Client: My target is a HEPN AbiU2-like domain-containing protein from Pseudomonadota, with this sequence: MAKLDEEIRKEREVVVAKQYSGIYPVYEAFYIQSIIYAAERSEGAFERFDDAVASSKVPALTFATVQEALTHAGALSRFFWPVKKDNQLTAARGERLRDAFGLEDTSPLKWRKLRNAFEHFDEDLDRFLLEDRVGYFFPSPRVDDHSMADDTIGNIFKLVDPTHGICVLLGAKFEFIPIRAEVKRILSRALQMDDQGGRL

The starting binder is a nanobody: EVQLVESGGGLVQAGGSLRLSCAASGFTFSKYIMGWYRQAPGKQRVVVASIVPDGTANYPDSVKGRFTISRDNAKNTVYLQMNSLKPEDTAVYYCAKIDYDEDDPSRHWGQGTQVTVSS

Co-folded model of the target and the binder:
Amino acid sequence: MAKLDEEIRKEREVVVAKQYSGIYPVYEAFYIQSIIYAAERSEGAFERFDDAVASSKVPALTFATVQEALTHAGALSRFFWPVKKDNQLTAARGERLRDAFGLEDTSPLKWRKLRNAFEHFDEDLDRFLLEDRVGYFFPSPRVDDHSMADDTIGNIFKLVDPTHGICVLLGAKFEFIPIRAEVKRILSRALQMDDQGGRL
Amino acid sequence: EVQLVESGGGLVQAGGSLRLSCAASGFTFSKYIMGWYRQAPGKQRVVVASIVPDGTANYPDSVKGRFTISRDNAKNTVYLQMNSLKPEDTAVYYCAKIDYDEDDPSRHWGQGTQVTVSS
């Protein structure tokens, strides 16, 4: 079948954005289920991170769980802060969902680096390695104190600090304690909505 | 004109407890994520608890199970209950209003309150 005509699609986007605040009421459950999925995957990965730390798993596995958690948090973020903000449908949908979940522009999920964390890791790695890097290179993931990333002598590829709740990726620090708290709040609210009939 | 005023710090024996308070003004407190951070001498300021508007909290491993953050939105106050204190908990504790901008995340800090845990 041919795809929906572009002009008809744009007309429908306007109607949904303007007359229905970005989401047809009968389709609210699809957004709720999608948010549950992303939030559950993020929190589930954080729980596996907790288990990996408690069990003294190898650093690569331990870092991989927080990486997974943040990746899913980034996917969750896009429901509330869409990448294509100029599209009136996605902008209205984002606002509608933020209002329903009580999310403000001060949320850690608004942070663009979180939404894009790991999305373009290959290009980010290219840029990281093009810097005039001196000192020691640590190409293997580490479980260690985040202060290792503060010295220009140490070139930190990937590090997680469970003691302080900090993930380091290509020299950039992600404090994930507030991120996980927000993910948990969103999951709790979405599960409540699902239990109460799948409405926003 | 954001103001955050911490109180409740002091000297305590290892194994003891303290309760910190932070009075907030100059912003709509109930809409913000709040946090407690600490800074030991020569170290960076790091988070020890975060709390979102509905009271959901999270903690790093170093304090999980010993520290509890809470908030009273009616009083514009955030608290940190610290139990089973250890000498390594010695630090200046800061209340924080946590702001995330799309490109420029930031925090507003109080003046800090000293916590000293003797062995």

How does it sit on the target?

Consultant: All the structures and outcomes here are computed predictions rather than measurements, so real binding may differ. Residues are numbered sequentially along each chain, without an antibody numbering scheme.

The binder's CDR2 lies against a target helix spanning I177 to R185. CDR1 and CDR3 meet the target stretch from E104 to R115, while binder R107 and framework Y37 both reach target E175. Other framework residues contribute too, with V47 and P60 resting on target I177.

Client: What does P53D do in CDR2?

Consultant: Predicted binding is weaker than for the starting design. Binder P53 rests against target R185, and aspartate turns that contact into a salt bridge. The charges match, but proline also restrains the backbone, and that restraint may be worth more to this loop than the ion pair.

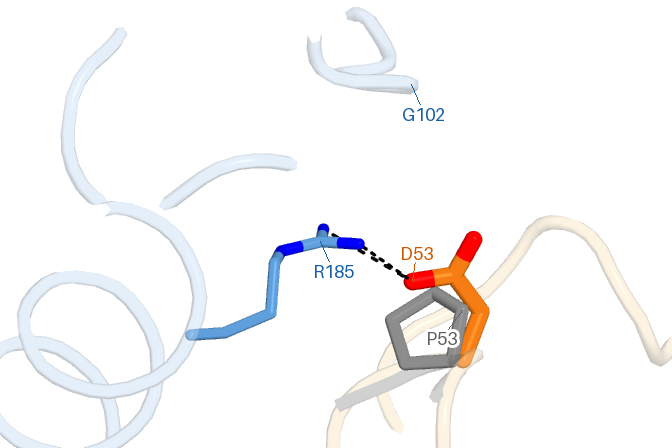
P53D is shown near target G102 and R185, with the old side chain gray, the new one orange and target residues blue. In every panel, a dashed line is a polar contact in that particular model; some don't hold up in repeat predictions, and the text doesn't count them.

Client: And V52I, next door?

Consultant: That swap is expected to reduce affinity sharply. Binder V52 sits against A181, E182 and R185 on the target helix. With isoleucine, the binder cannot be placed reliably, so there are no new contacts to interpret. The space may be too tight for even one extra carbon.

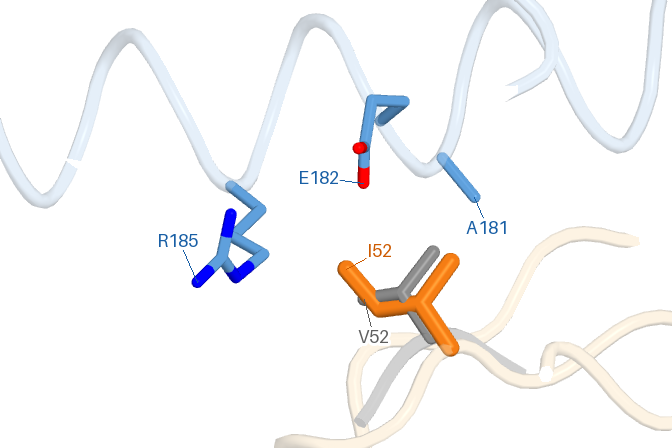
V52I is shown with target A181, E182 and R185.

Client: How does S50M fare?

Consultant: It is predicted to be harmless, with no real gain. Serine and methionine at this CDR2 position both touch target I177 and P178, while elsewhere binder Y100 loses contact with target W111. The longer side chain seems to fit without finding new partners. The starting sequence remains the working design, on which the next variant is built.

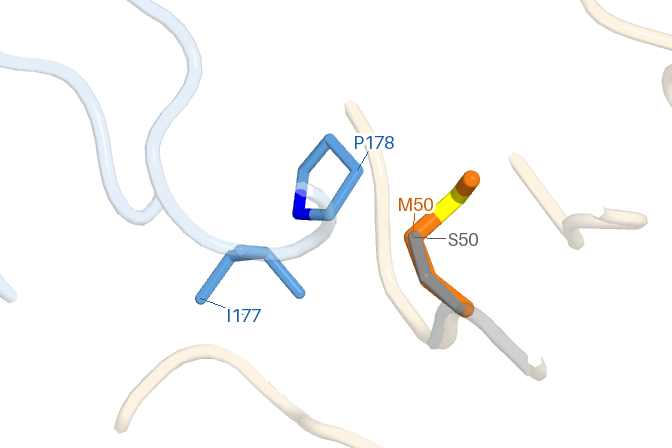
S50M is shown beside target I177 and P178.

Client: What about N58L?

Consultant: Predicted binding is much weaker. Binder N58, in CDR2, hydrogen-bonds to the backbone of target I177 and lies against I177, R180 and A181. The leucine variant has no dependable bound arrangement. Leucine is similar in size but wholly nonpolar, which probably suits this partly charged patch poorly.

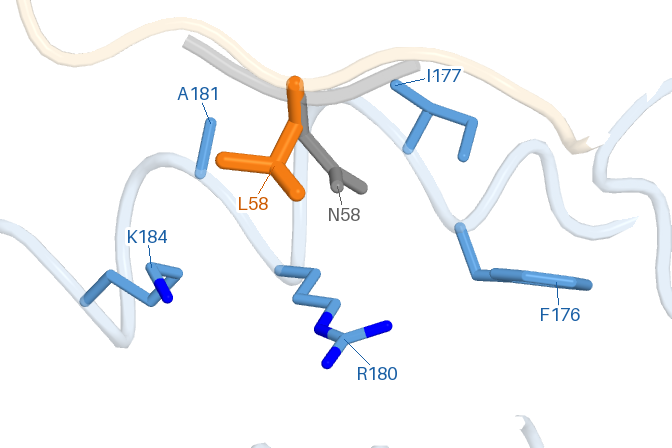
N58L is shown among target F176, I177, R180, A181 and K184.

Client: Over in CDR1, what happens with K31S?

Consultant: The swap is predicted to be harmful. Binder K31 leans on target E104, whereas serine gives up that contact and shows a backbone hydrogen bond to target T106. A long, positive side chain may be the better neighbor for the acidic E104, although no salt bridge is modelled.

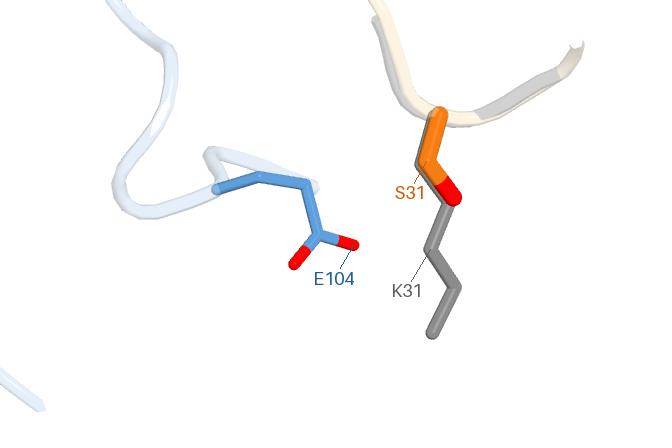
K31S is shown next to target E104.

Client: Back at position 58, how does N58Y do?

Consultant: A large drop in affinity is expected. Tyrosine removes the amide that bonds to the backbone of target I177, and no trustworthy complex emerges. Its hydroxyl can form hydrogen bonds, but the ring is probably too bulky this close to the helix.

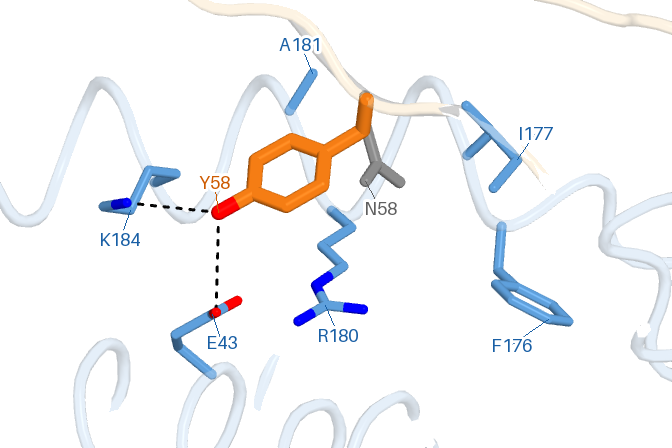
N58Y is shown with target E43, F176, I177, R180, A181 and K184.

Client: What does R107K do in CDR3?

Consultant: Predicted binding is much stronger, and this variant becomes the working design. Both arginine and lysine form a salt bridge with target E175. Elsewhere, binder I33 gains contact with target P178, and binder D103 loses its salt bridge to target R112. The slimmer lysine may let the loops settle better, but these shifts do not clearly explain so large an effect.

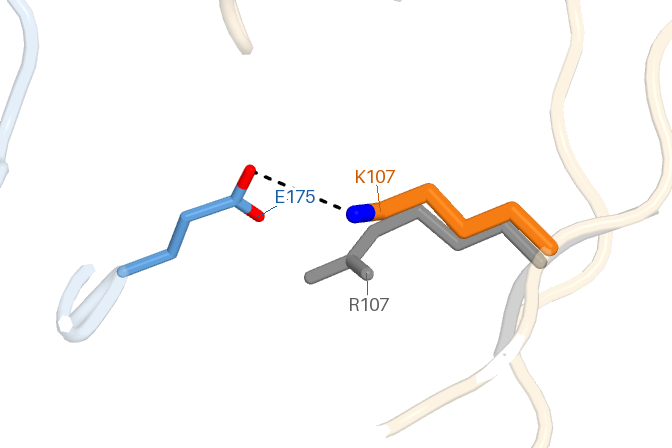
R107K is shown facing target E175.

Client: And D103E, in the same loop?

Consultant: Expected affinity is essentially unchanged, so the aspartate stays. In the working design, binder D103 makes a backbone hydrogen bond to target W111, and glutamate does the same. It keeps the charge, and its extra length apparently matters little to that bond.

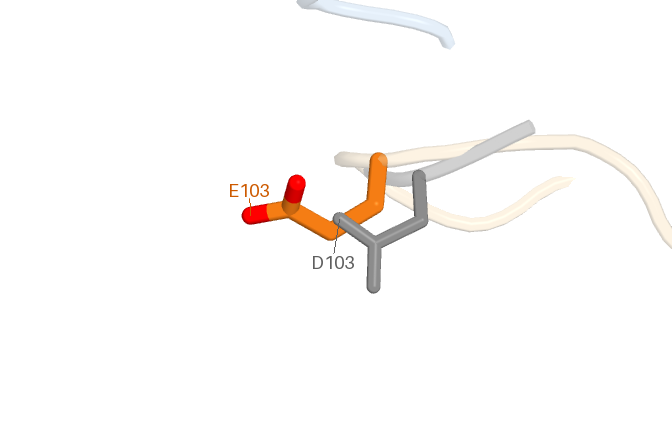
D103E is shown with no target residue near enough to draw.

Client: How does K31N compare with the working design?

Consultant: It is predicted to be very harmful. Like lysine in this background, asparagine touches target E104 and makes a backbone hydrogen bond to target T106. Farther away, binder I33 loses target P178, and binder Q44 loses a hydrogen bond to target K173, while binder E102 and D103 gain bonds to target R112. These mixed changes leave the size of the loss unexplained, though both swaps at position 31 remove a positive charge.

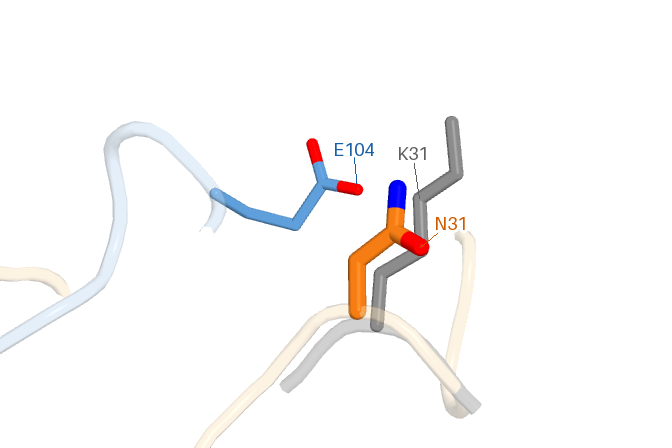
K31N is shown alongside target E104.

Client: What about T56E in CDR2?

Consultant: Predicted binding is weaker. Binder T56 rests on target K184; glutamate forms a salt bridge with it and also touches target R185. Binder D54 and D103 gain salt bridges to target R185 and R112, respectively, and binder A57 gains a backbone hydrogen bond to target K184. Those gains do not account for the result. One possible cost is stripping water from the added charge.

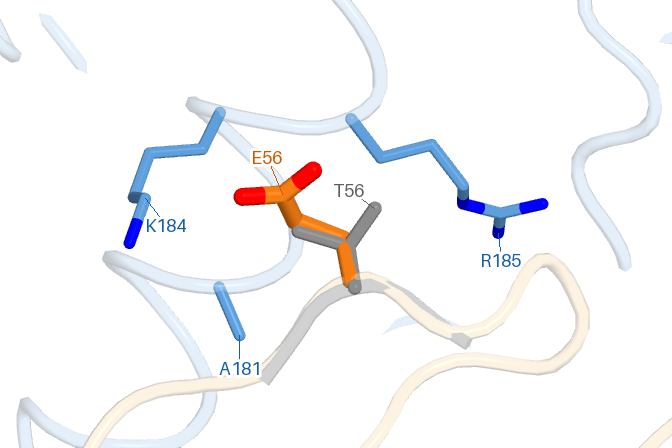
T56E is shown with target A181, K184 and R185.

Client: What is the outcome for Y100R?

Consultant: It is expected to reduce affinity greatly. Binder Y100, in CDR3, lies across target T106, S107, P108 and W111. With arginine, the binder's position becomes uncertain. An aromatic ring suits proline and tryptophan surfaces, and a flexible, charged side chain is probably a poor substitute.

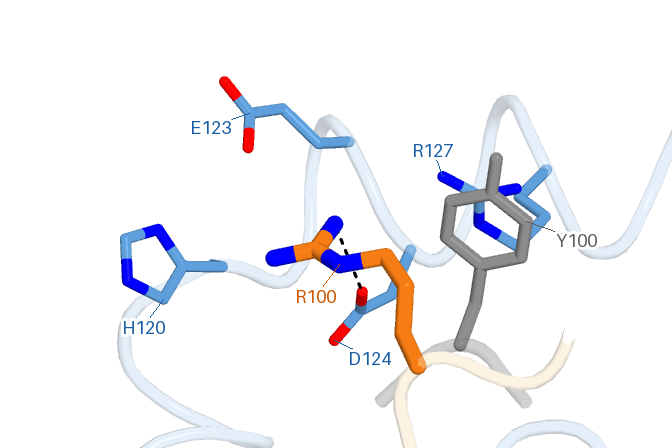
Y100R is shown with the previous binder superimposed on the variant's pose, near target H120, E123, D124 and R127.

Client: And T56L?

Consultant: Here predicted binding is far weaker. Threonine's contact with target K184 gives way to a complex too uncertain to interpret. Since both glutamate and leucine fall short, the position may prefer a small polar side chain.

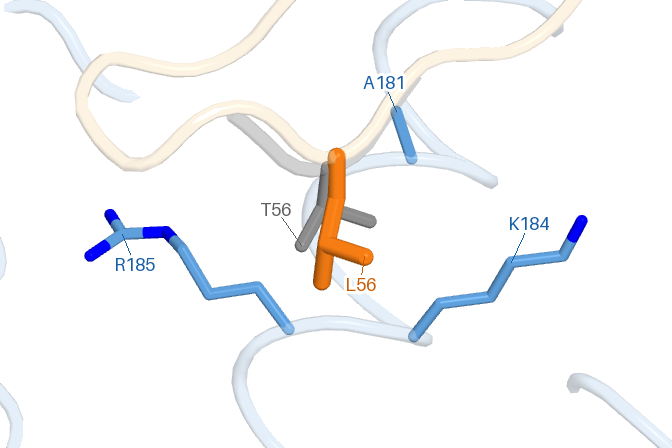
T56L is shown near target A181, K184 and R185.

Client: What happens with N58D?

Consultant: This swap is expected to enhance affinity, and it joins R107K in the working design. Aspartate loses the hydrogen bond to the backbone of target I177, but still touches I177, R180 and A181 and adds salt bridges to target R180 and K184. Binder A57 also gains a backbone hydrogen bond to K184, while binder V46 loses contact with target H146. Unlike leucine or tyrosine, aspartate stays compact and polar, and its charge likely suits this basic face of the helix.

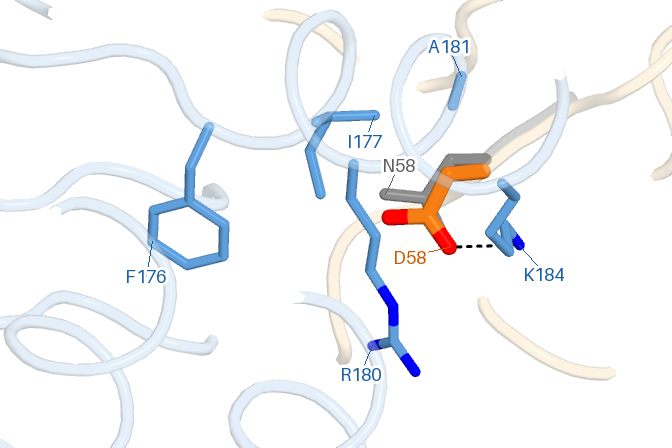
N58D is shown amid target F176, I177, R180, A181 and K184.

Client: How does K107Y fare?

Consultant: It is predicted to be helpful, and tyrosine replaces lysine in the working design. The salt bridge to target E175 becomes a hydrogen bond, so a positive charge appears unnecessary here. The gain comes even though binder D61 moves back near the like-charged target D50. The contacts alone do not say why tyrosine outranks lysine.

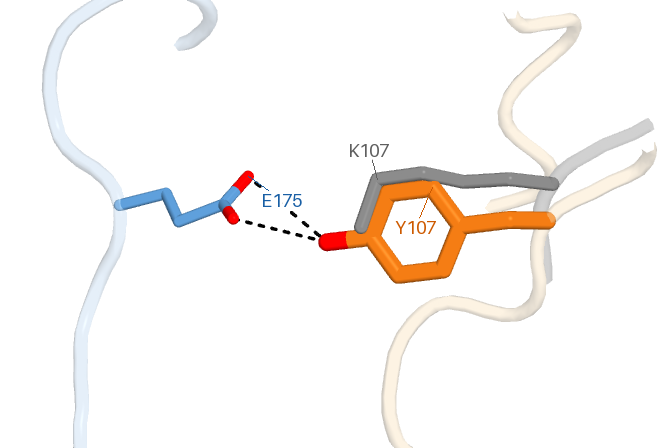
K107Y is shown opposite target E175.

Client: What does V52W do?

Consultant: Predicted binding is much weaker, so valine stays. It fits against target A181, E182 and R185, whereas tryptophan yields no credible placement of the binder. Together with V52I, this suggests there is little room beyond valine.

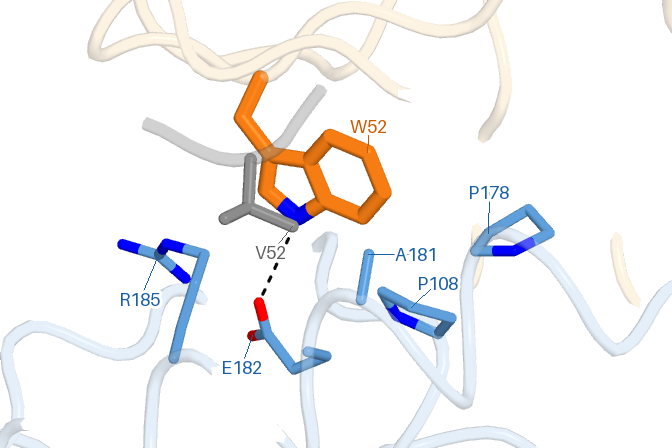
V52W is shown with target P108, P178, A181, E182 and R185.

Client: Which design ranks highest overall?

Consultant: It is N58D+R107Y relative to the start, with much stronger predicted binding and a confidently modelled interface. In that model, binder D58 keeps its salt bridge to target K184, while only resting against R180. Its sequence is: EVQLVESGGGLVQAGGSLRLSCAASGFTFSKYIMGWYRQAPGKQRVVVASIVPDGTADYPDSVKGRFTISRDNAKNTVYLQMNSLKPEDTAVYYCAKIDYDEDDPSYHWGQGTQVTVSS

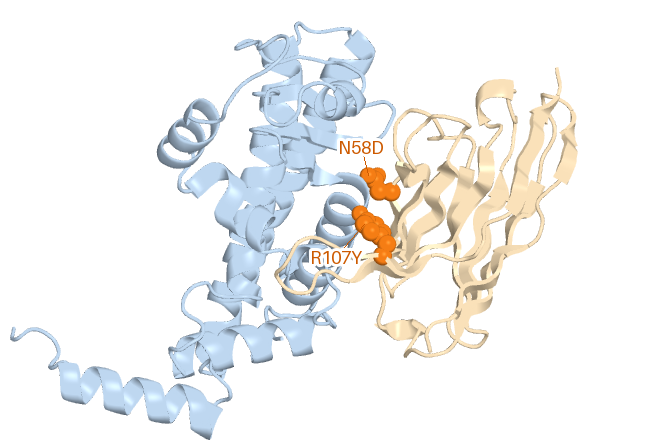
The whole final complex is shown with the target pale blue, the binder pale orange and the side chains changed by N58D+R107Y as orange spheres.

Client: So what does this target want from a binder?

Consultant: The predictions favor a compact acidic residue at binder position 58, facing target R180 and K184. At binder 107 they favor a partner for target E175, with tyrosine ahead of lysine and lysine well ahead of arginine. They also favor keeping the binder's small V52 and T56 and rigid P53 against the helix, aromatic Y100 on target P108 and W111, and K31 beside target E104. Binder positions 50 and 103 tolerate methionine and glutamate, respectively, without benefit.

The framework contacts and the salt bridges from binder E102 to target K85 and R115 appear in both the starting and final models, though no variant tests them directly.

The predictions argue against extra bulk at binder 52 and 56, leucine or tyrosine at 58, arginine at 100 and shorter neutral residues at 31. They also caution against assuming that a new salt bridge helps: it accompanies stronger predicted binding at 58, but weaker at 53 and 56.